The starting design is a helical minibinder of 94 residues, modelled against a mostly helical face of sulfopyruvate decarboxylase.

Target sequence: MIRKEAVKIVAKSAGKNPIVSANGFMSRDLFEMNDKKSNFYMIGSMGLASSIGLGIALKNPKKQIFVFDGDGNILMNLGSLVTIGSLMPKNLVHVVFDNNSHESTGGQPTNSSKISLEKIANSVNYKIFVIKSKTRLISVLDQIKKQDGPIFLLIKISTSKERSKRVLWKPKTIRDRVVNSL

Starting binder: GSKAAEALDKLLDAVLNGDASEEEGQAMMSLFAAIDSPKAFKIFAKLMREQFKNASPEQRKQLRQQIKNYRKYKDAFSKERFKIIEELYDEFNQ

Predicted complex (target, then binder):
């Protein structure tokens, strides 16, 4: 399953719920596939998506908040995972698109596959689901509708050369849209 | 947890009002430092050590930079918490 397919499936399942998406190709995929007012596209600052998502989740306890993250972003801010695990937001779904089980198309080394994101998430009180197929993803997304977070969805994705369009919204517009949708 | 809630409010304000990078970085460090839990810092230290042990050279560089950034905010941490940060820094830069 390529990242764009995984993003489409998760975004459809999230419905109108906010999605805070990390900077990079996952934000481009989300923008192309399922742009909505409640989508917060991170423009900079690697590793901040989960902290912003935590903040929105704590201030909006009746909404489910999705965070879209890359495997690299997790490693850049381990402190944020400890914070989330300590505060235990029931309405947070942390979705990590992980291509480290395969070589990166950007020439990324396979060395990142030596890091177990499952073990990291487990040590910080997440409920963990590892997803290697489209069928499993659909099943887990249905299953978690009835579960308290924080939930860690580790989605193993394949490399793709397909390029989604860039996010066209300016940073202020993104923020104003999200604030008004909450 | 009121210190954690205040730090989180500052982070959200910085991001939502468009006051990007530096204020966001400071708010992130304040949020982590505001977790007044010995258990949380033991978990953090364990995670950092385990990841560094198994990391590639490129990932080790990123982990060193992360702990170096925490060291910049000495006054945001208690003495006990900051001692753990200093230990990690020394271990990673051997």
């Amino acid at each position: 399953m390529i990242r764009k397919e995984a993003v489409k499936i998760v975004a459809k399942s999230a419905g109108k719920n906010p999605i805070v998406s990390a900077n990079g190709f996952m934000s481009r995929d989300l923008f192309e596939m399922n742009d909505k007012k409640s989508n917060f596209y991170m423009i900079g600052s690697m590793g901040l998506a989960s902290s912003i998502g935590l903040g929105i989740a704590l201030k909006n306890p009746k909404k489910q908040i999705f965070v879209f993250d890359g495997d690299g972003n997790i490693l850049m801010n381990l402190g944020s995972l400890v914070t989330i695990g300590s505060l235990m937001p029931k309405n947070l779904v942390h979705v990590v698109f992980d291509n480290n089980s395969h070589e990166s198309t950007g020439g990324q080394p396979t060395n990142s596959s030596k890091i177990s994101l499952e073990k990291i998430a487990n040590s910080v009180n997440y409920k963990i689901f590892v997803i290697k197929s489209k069928t499993r993803l659909i099943s887990v997304l249905d299953q978690i509708k009835k579960q308290d977070g924080p939930i860690f969805l580790l989605i193993k994705i394949s490399t793709s050369k397909e390029r989604s369009k860039r996010v066209l919204w300016k940073p202020k517009t993104i923020r104003d849209r999200v604030v008004n949708s909450l | 947890g009121s210190k954690a809630a205040e730090a989180l409010d500052k982070l959200l304000d910085a991001v939502l009002n468009g006051d990007a990078s530096e204020e966001e970085g400071q708010a992130m460090m304040s949020l982590f430092a505001a977790i007044d839990s010995p258990k949380a810092f033991k978990i953090f230290a364990k995670l950092m050590r385990e990841q560094f042990k198994n990391a590639s050279p490129e990932q080790r560089k990123q982990l060193r930079q992360q702990i170096k950034n925490y060291r910049k905010y000495k006054d945001a941490f208690s003495k006990e918490r900051f001692k753990i940060i200093e230990e990690l820094y020394d271990e990673f830069n051997q």

The binder's first helix lies across target F40, I52 and G55, and its second meets L48, G79 and T83. The third covers target L78, V82 and I120, while the fourth hydrogen-bonds to the backbone of M76 and L78. All structures and outcomes here come from comparing computed predictions, not from measurements.

## Step 1: A33L

Problem: Binder A33, in helix 2, has no steady contact with the target. Is A33L bad news for binding?

Solution: Yes, predicted binding suffers, and the starting design remains the current lead. The variant cannot be placed reliably on the target, so contacts do not explain the loss.

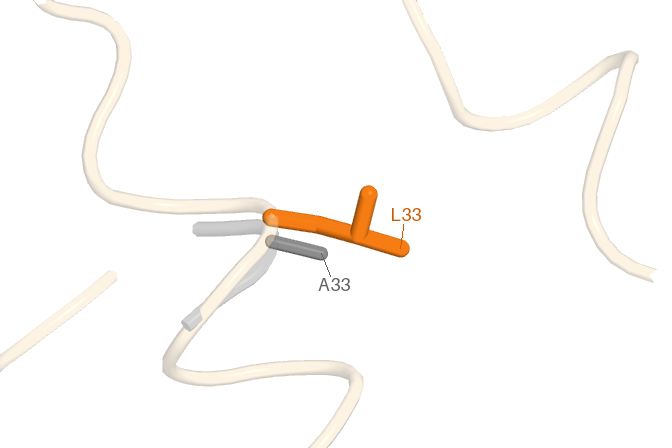
The A33L site, with the old side chain gray and the new one orange; target residues, blue in other close-ups, are too distant to appear. Here and below, any dashes link polar atoms that lie close in one sampled model; the text goes by what most predictions agree on, which may be fewer bonds.

## Step 2: M28F

Problem: Binder M28, in helix 2, rests against target L48. Is the M28F variant a stronger binder than the current lead?

Solution: No, it is predicted to be weaker and is dropped. No dependable binding position emerges. A rigid ring may not fit where flexible methionine does.

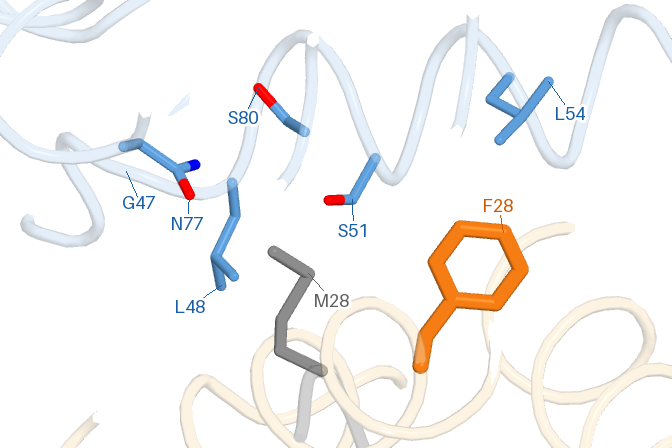
M28F beside target G47, L48, S51 and S80.

## Step 3: L47Y

Problem: Binder L47, in helix 3, touches target I120. Would L47Y strengthen the binder's grip?

Solution: No, predicted binding stays roughly where it was, so leucine is retained. Tyrosine still meets I120, binder I43 gains contact with target S123 and V124, and binder Q51 trades target L78 for a hydrogen bond to the L75 backbone. The site seems to accept either side chain.

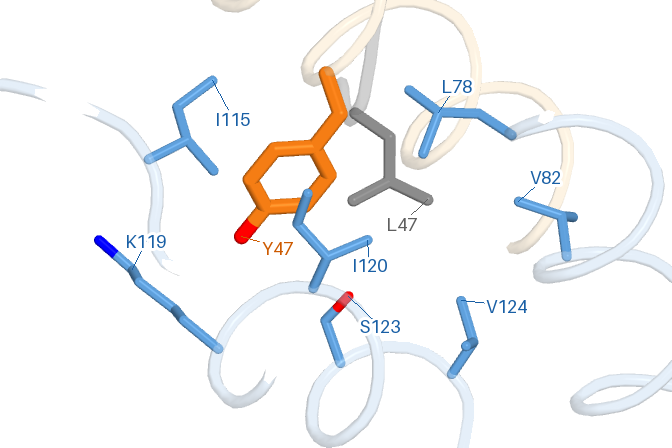
L47Y near target I120, S123 and V124.

## Step 4: L12G

Problem: Binder L12, in helix 1, sits against target I52. Does L12G weaken or strengthen the association?

Solution: It weakens the modelled association and is discarded. The binder's placement becomes uncertain. Glycine removes a hydrophobic side chain and tends to loosen helices, and either effect could contribute.

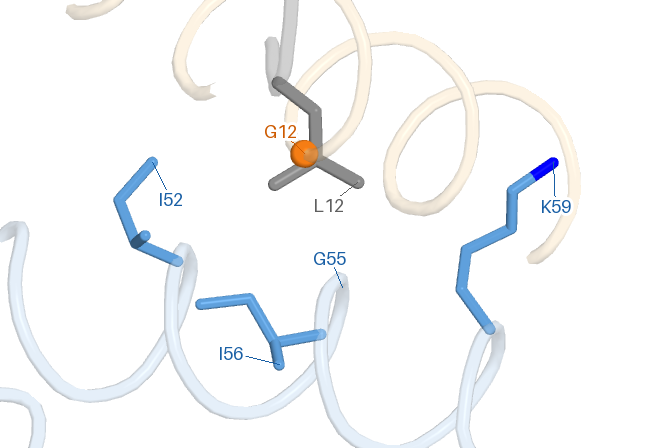
L12G facing target I52, G55, I56 and K59.

## Step 5: M48E and Q51F

Problem: In binder helix 3, M48 touches target L78, while Q51 touches L78, I115 and I120. What is the likely effect of M48E with Q51F?

Solution: A gain in binding is predicted, and both edits enter the current lead. E48 only grazes L78, while F51 settles against target L75 and M76. An aromatic ring plausibly suits this hydrophobic patch, but neither edit can be credited alone.

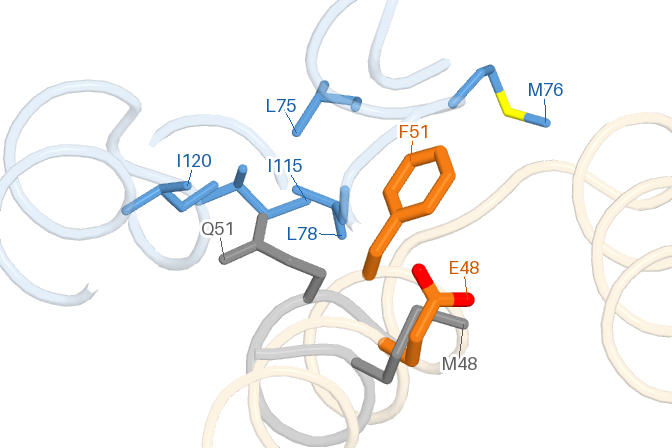
Q51F and M48E with target L75, M76, L78, I115 and I120.

## Step 6: F44W

Problem: Binder F44, in helix 3, now lies against target L78, G79 and V82. Does the F44W variant gain or lose affinity, and why?

Solution: It gains predicted affinity and becomes the current lead. W44 keeps only the V82 contact, while binder F51 picks up L78. The larger ring may help the helix sit better, though its own contacts do not explain the gain.

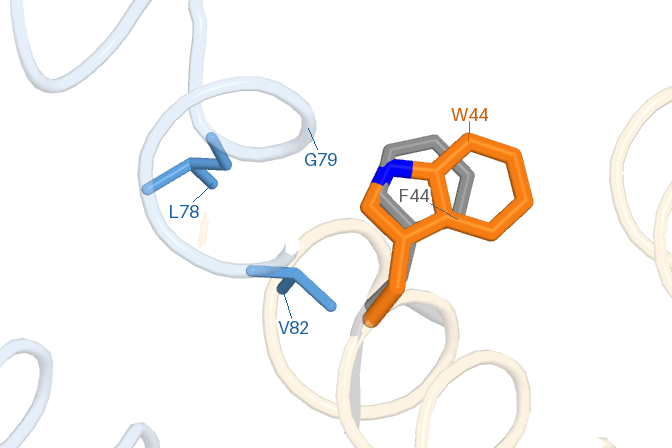
F44W beside target L78, G79 and V82.

## Step 7: W44T

Problem: Binder W44 leans on target V82. Does W44T spell trouble for binding?

Solution: Yes, predicted binding suffers badly, so tryptophan stays. The variant finds no convincing seat on the target. Since phenylalanine serves here and tryptophan does better, threonine probably offers too little hydrophobic bulk.

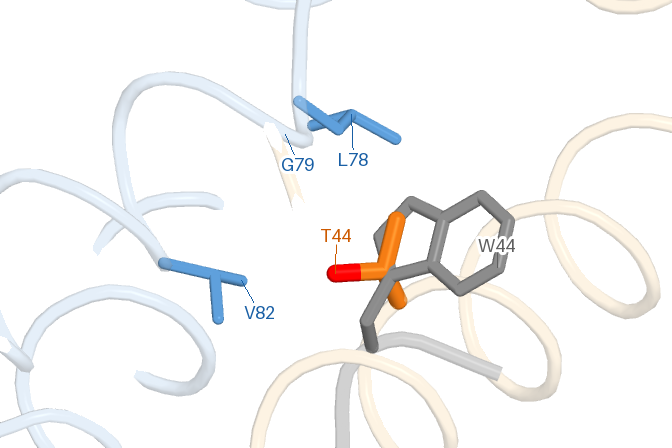
W44T beside target L78, G79 and V82.

## Step 8: L12F and F32G

Problem: Binder L12 touches target I52 and G55, and binder F32, in helix 2, covers target G79. Do L12F and F32G make a stronger binder than the current lead?

Solution: No, the prediction is far weaker, and both are dropped. F12 meets target I52, I56 and K59, while G32 merely brushes T83. Binder D13 gains a salt bridge to K59 and binder M29 reaches target S51 and T83, but binder L8 and L11 lose packing. Added bulk may displace helix 1, or glycine may leave a gap; the pairing hides which matters.

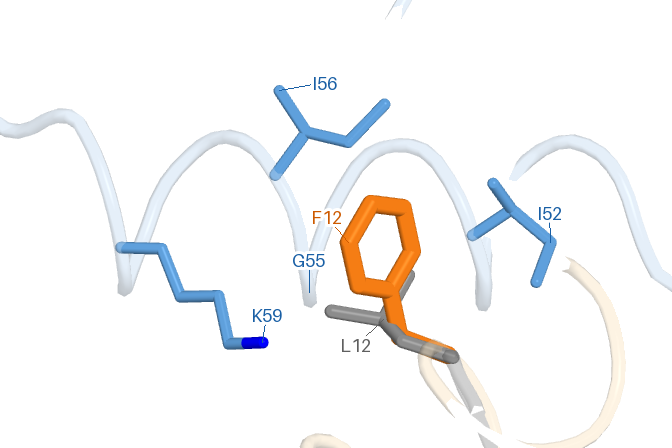
L12F among target I52, G55, I56 and K59.

## Step 9: A40G

Problem: Binder A40, in helix 3, lightly touches target V82 and S86. Would A40G tighten the grip?

Solution: No, it greatly weakens the predicted grip, so alanine stays. No trustworthy arrangement of the complex results. Such faint contacts hardly explain so large a loss, but glycine may destabilize the helix that carries W44 and F51.

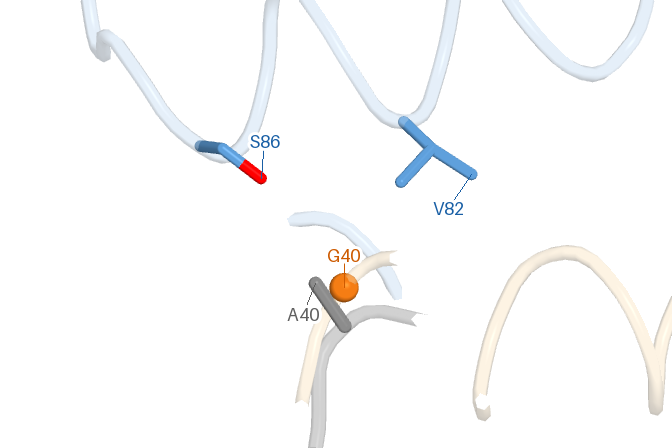
A40G near target V82 and S86.

## Step 10: N17E and I43T

Problem: Binder N17, in helix 1, grazes target R175, and binder I43, in helix 3, skims target S123 and V124. Do N17E and I43T weaken or strengthen the association?

Solution: They are predicted to do neither and are not kept. E17 makes no lasting contact, despite a charge that could complement R175, and T43 skims the same residues as before. Both positions appear peripheral.

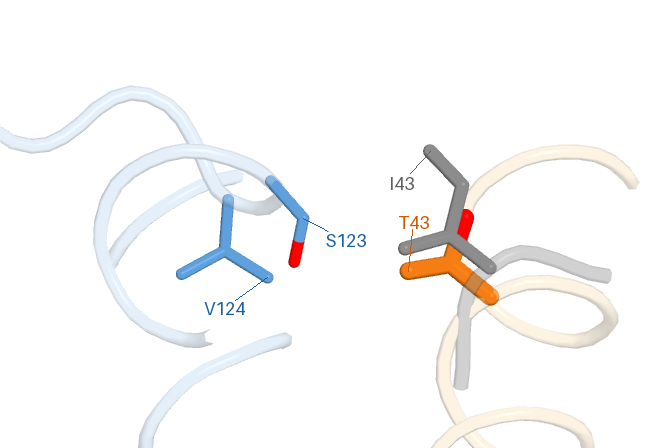
I43T near target S123 and V124.

## Step 11: L16W

Problem: Binder L16, in helix 1, contacts target F40, R175 and V179, and its backbone hydrogen-bonds to R175. What is the likely effect of L16W?

Solution: Binding is expected to rise, and the variant becomes the current lead. W16 keeps F40, V179 and the hydrogen bond, and exchanges packing against R175 for target I56 and V178. Broader hydrophobic coverage probably outweighs the losses elsewhere: binder L11 leaves target I52, and binder E24 loses its hydrogen bond to target S45.

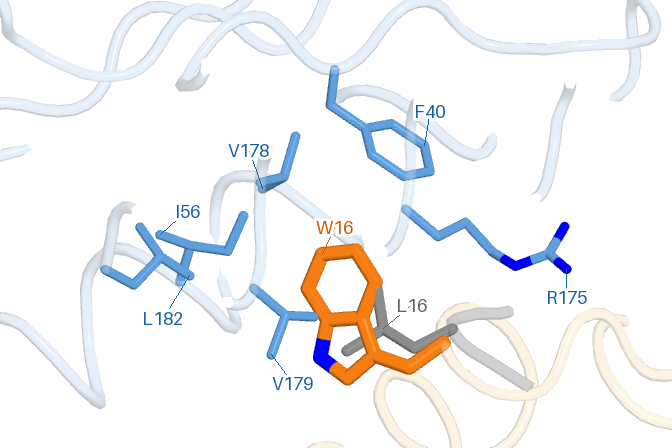
L16W among target F40, I56, R175, V178 and V179.

## Step 12: L12F and M29Q

Problem: Binder L12 now touches target I52, G55 and K59, while binder M29, in helix 2, has no steady target partner. With L12F and M29Q, is affinity gained or lost, and why?

Solution: Much predicted affinity is lost, and neither edit is kept. F12 contacts target F40 and I52, Q29 stays unengaged, and binder F51 and N54 lose target I115. A second poor result involving L12F suggests that the ring fits badly, though neither step isolates it.

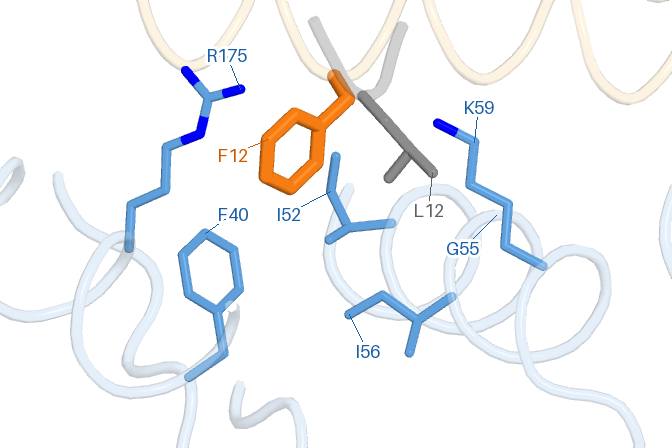
L12F with target F40, I52, G55 and K59.

## Step 13: M29Q and F32K

Problem: Binder M29 has no lasting target contact, while binder F32 lies over target G79. Are M29Q and F32K bad news for binding?

Solution: Yes, computed binding falls steeply, and the current lead stands. Q29 finds no partner and K32 scarcely reaches G79. Binder L11, E24 and W44 gain contacts, but binder N54 loses its hydrogen bond to target N111. Charged lysine may cover the flat surface at G79 less well than a ring, although M29Q could share the blame.

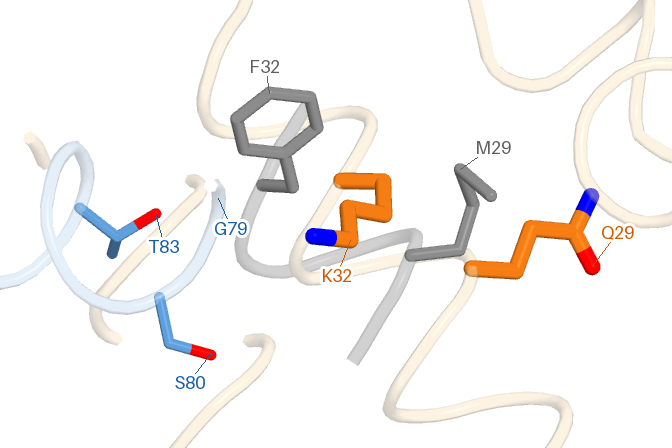
F32K and M29Q with target G79, S80 and T83.

## Step 14: M28F

Problem: Binder M28 still rests against target L48, but the design has changed since step 2. Is the M28F variant now a stronger binder than the current lead?

Solution: No, it is predicted to be far weaker, so methionine stays. Again the binder has no reliable placement. Losses in both backgrounds suggest that this site cannot accommodate the ring.

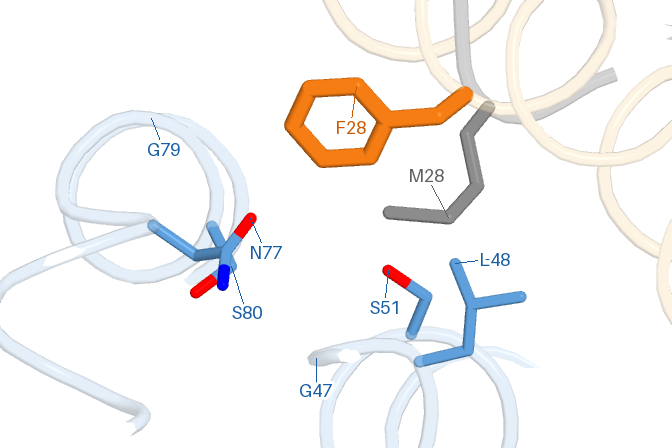
M28F beside target L48, S51, N77 and S80.

## Step 15: N17A

Problem: Binder N17 makes only glancing contact with target R175. Would N17A strengthen the binder's hold?

Solution: No, modelled binding is about the same, and asparagine is retained. A17 touches R175 just as lightly. Together with step 10, this suggests that the side chain contributes little.

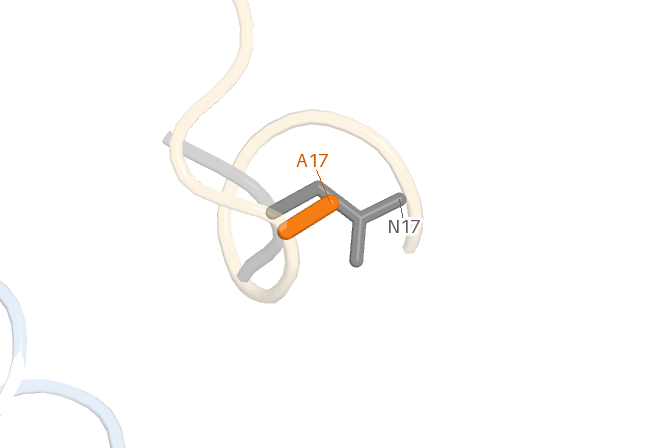
The N17A site, with no target residue near enough to draw.

## The final design

The best design carries L16W, F44W, M48E and Q51F. It is predicted to bind far better than the start, with a confidently modelled interface.

Final binder: GSKAAEALDKLLDAVWNGDASEEEGQAMMSLFAAIDSPKAFKIWAKLEREFFKNASPEQRKQLRQQIKNYRKYKDAFSKERFKIIEELYDEFNQ

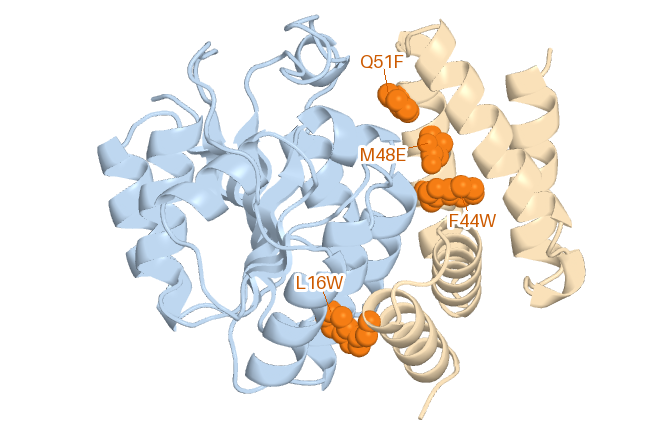
The final complex, with the target pale blue, the binder pale orange and the side chains changed from the start as orange spheres.

## What this target wants

The predictions favor large aromatic side chains on particular hydrophobic patches: binder W16 against target F40, I56, V178 and V179, and binder W44 against target V82. They also favor binder F51, over target L75, M76, L78 and I115, together with binder E48, although that benefit is shown only for the pair.

Elsewhere they favor keeping binder L12 on target I52, flexible M28 on target L48 and aromatic F32 over target G79, the last judged only from paired edits. Binder D9 retains its salt bridge to target K59, though its contribution is untested. Binder positions 17, 43 and 47 tolerate the substitutions tried.

The predictions argue against glycine in the contacting helices, a small polar residue at binder position 44, phenylalanine at 28 and leucine at 33. With less certainty, they also discourage phenylalanine at 12 and lysine at 32. Added bulk appears to help only where the target offers both room and a hydrophobic surface to cover.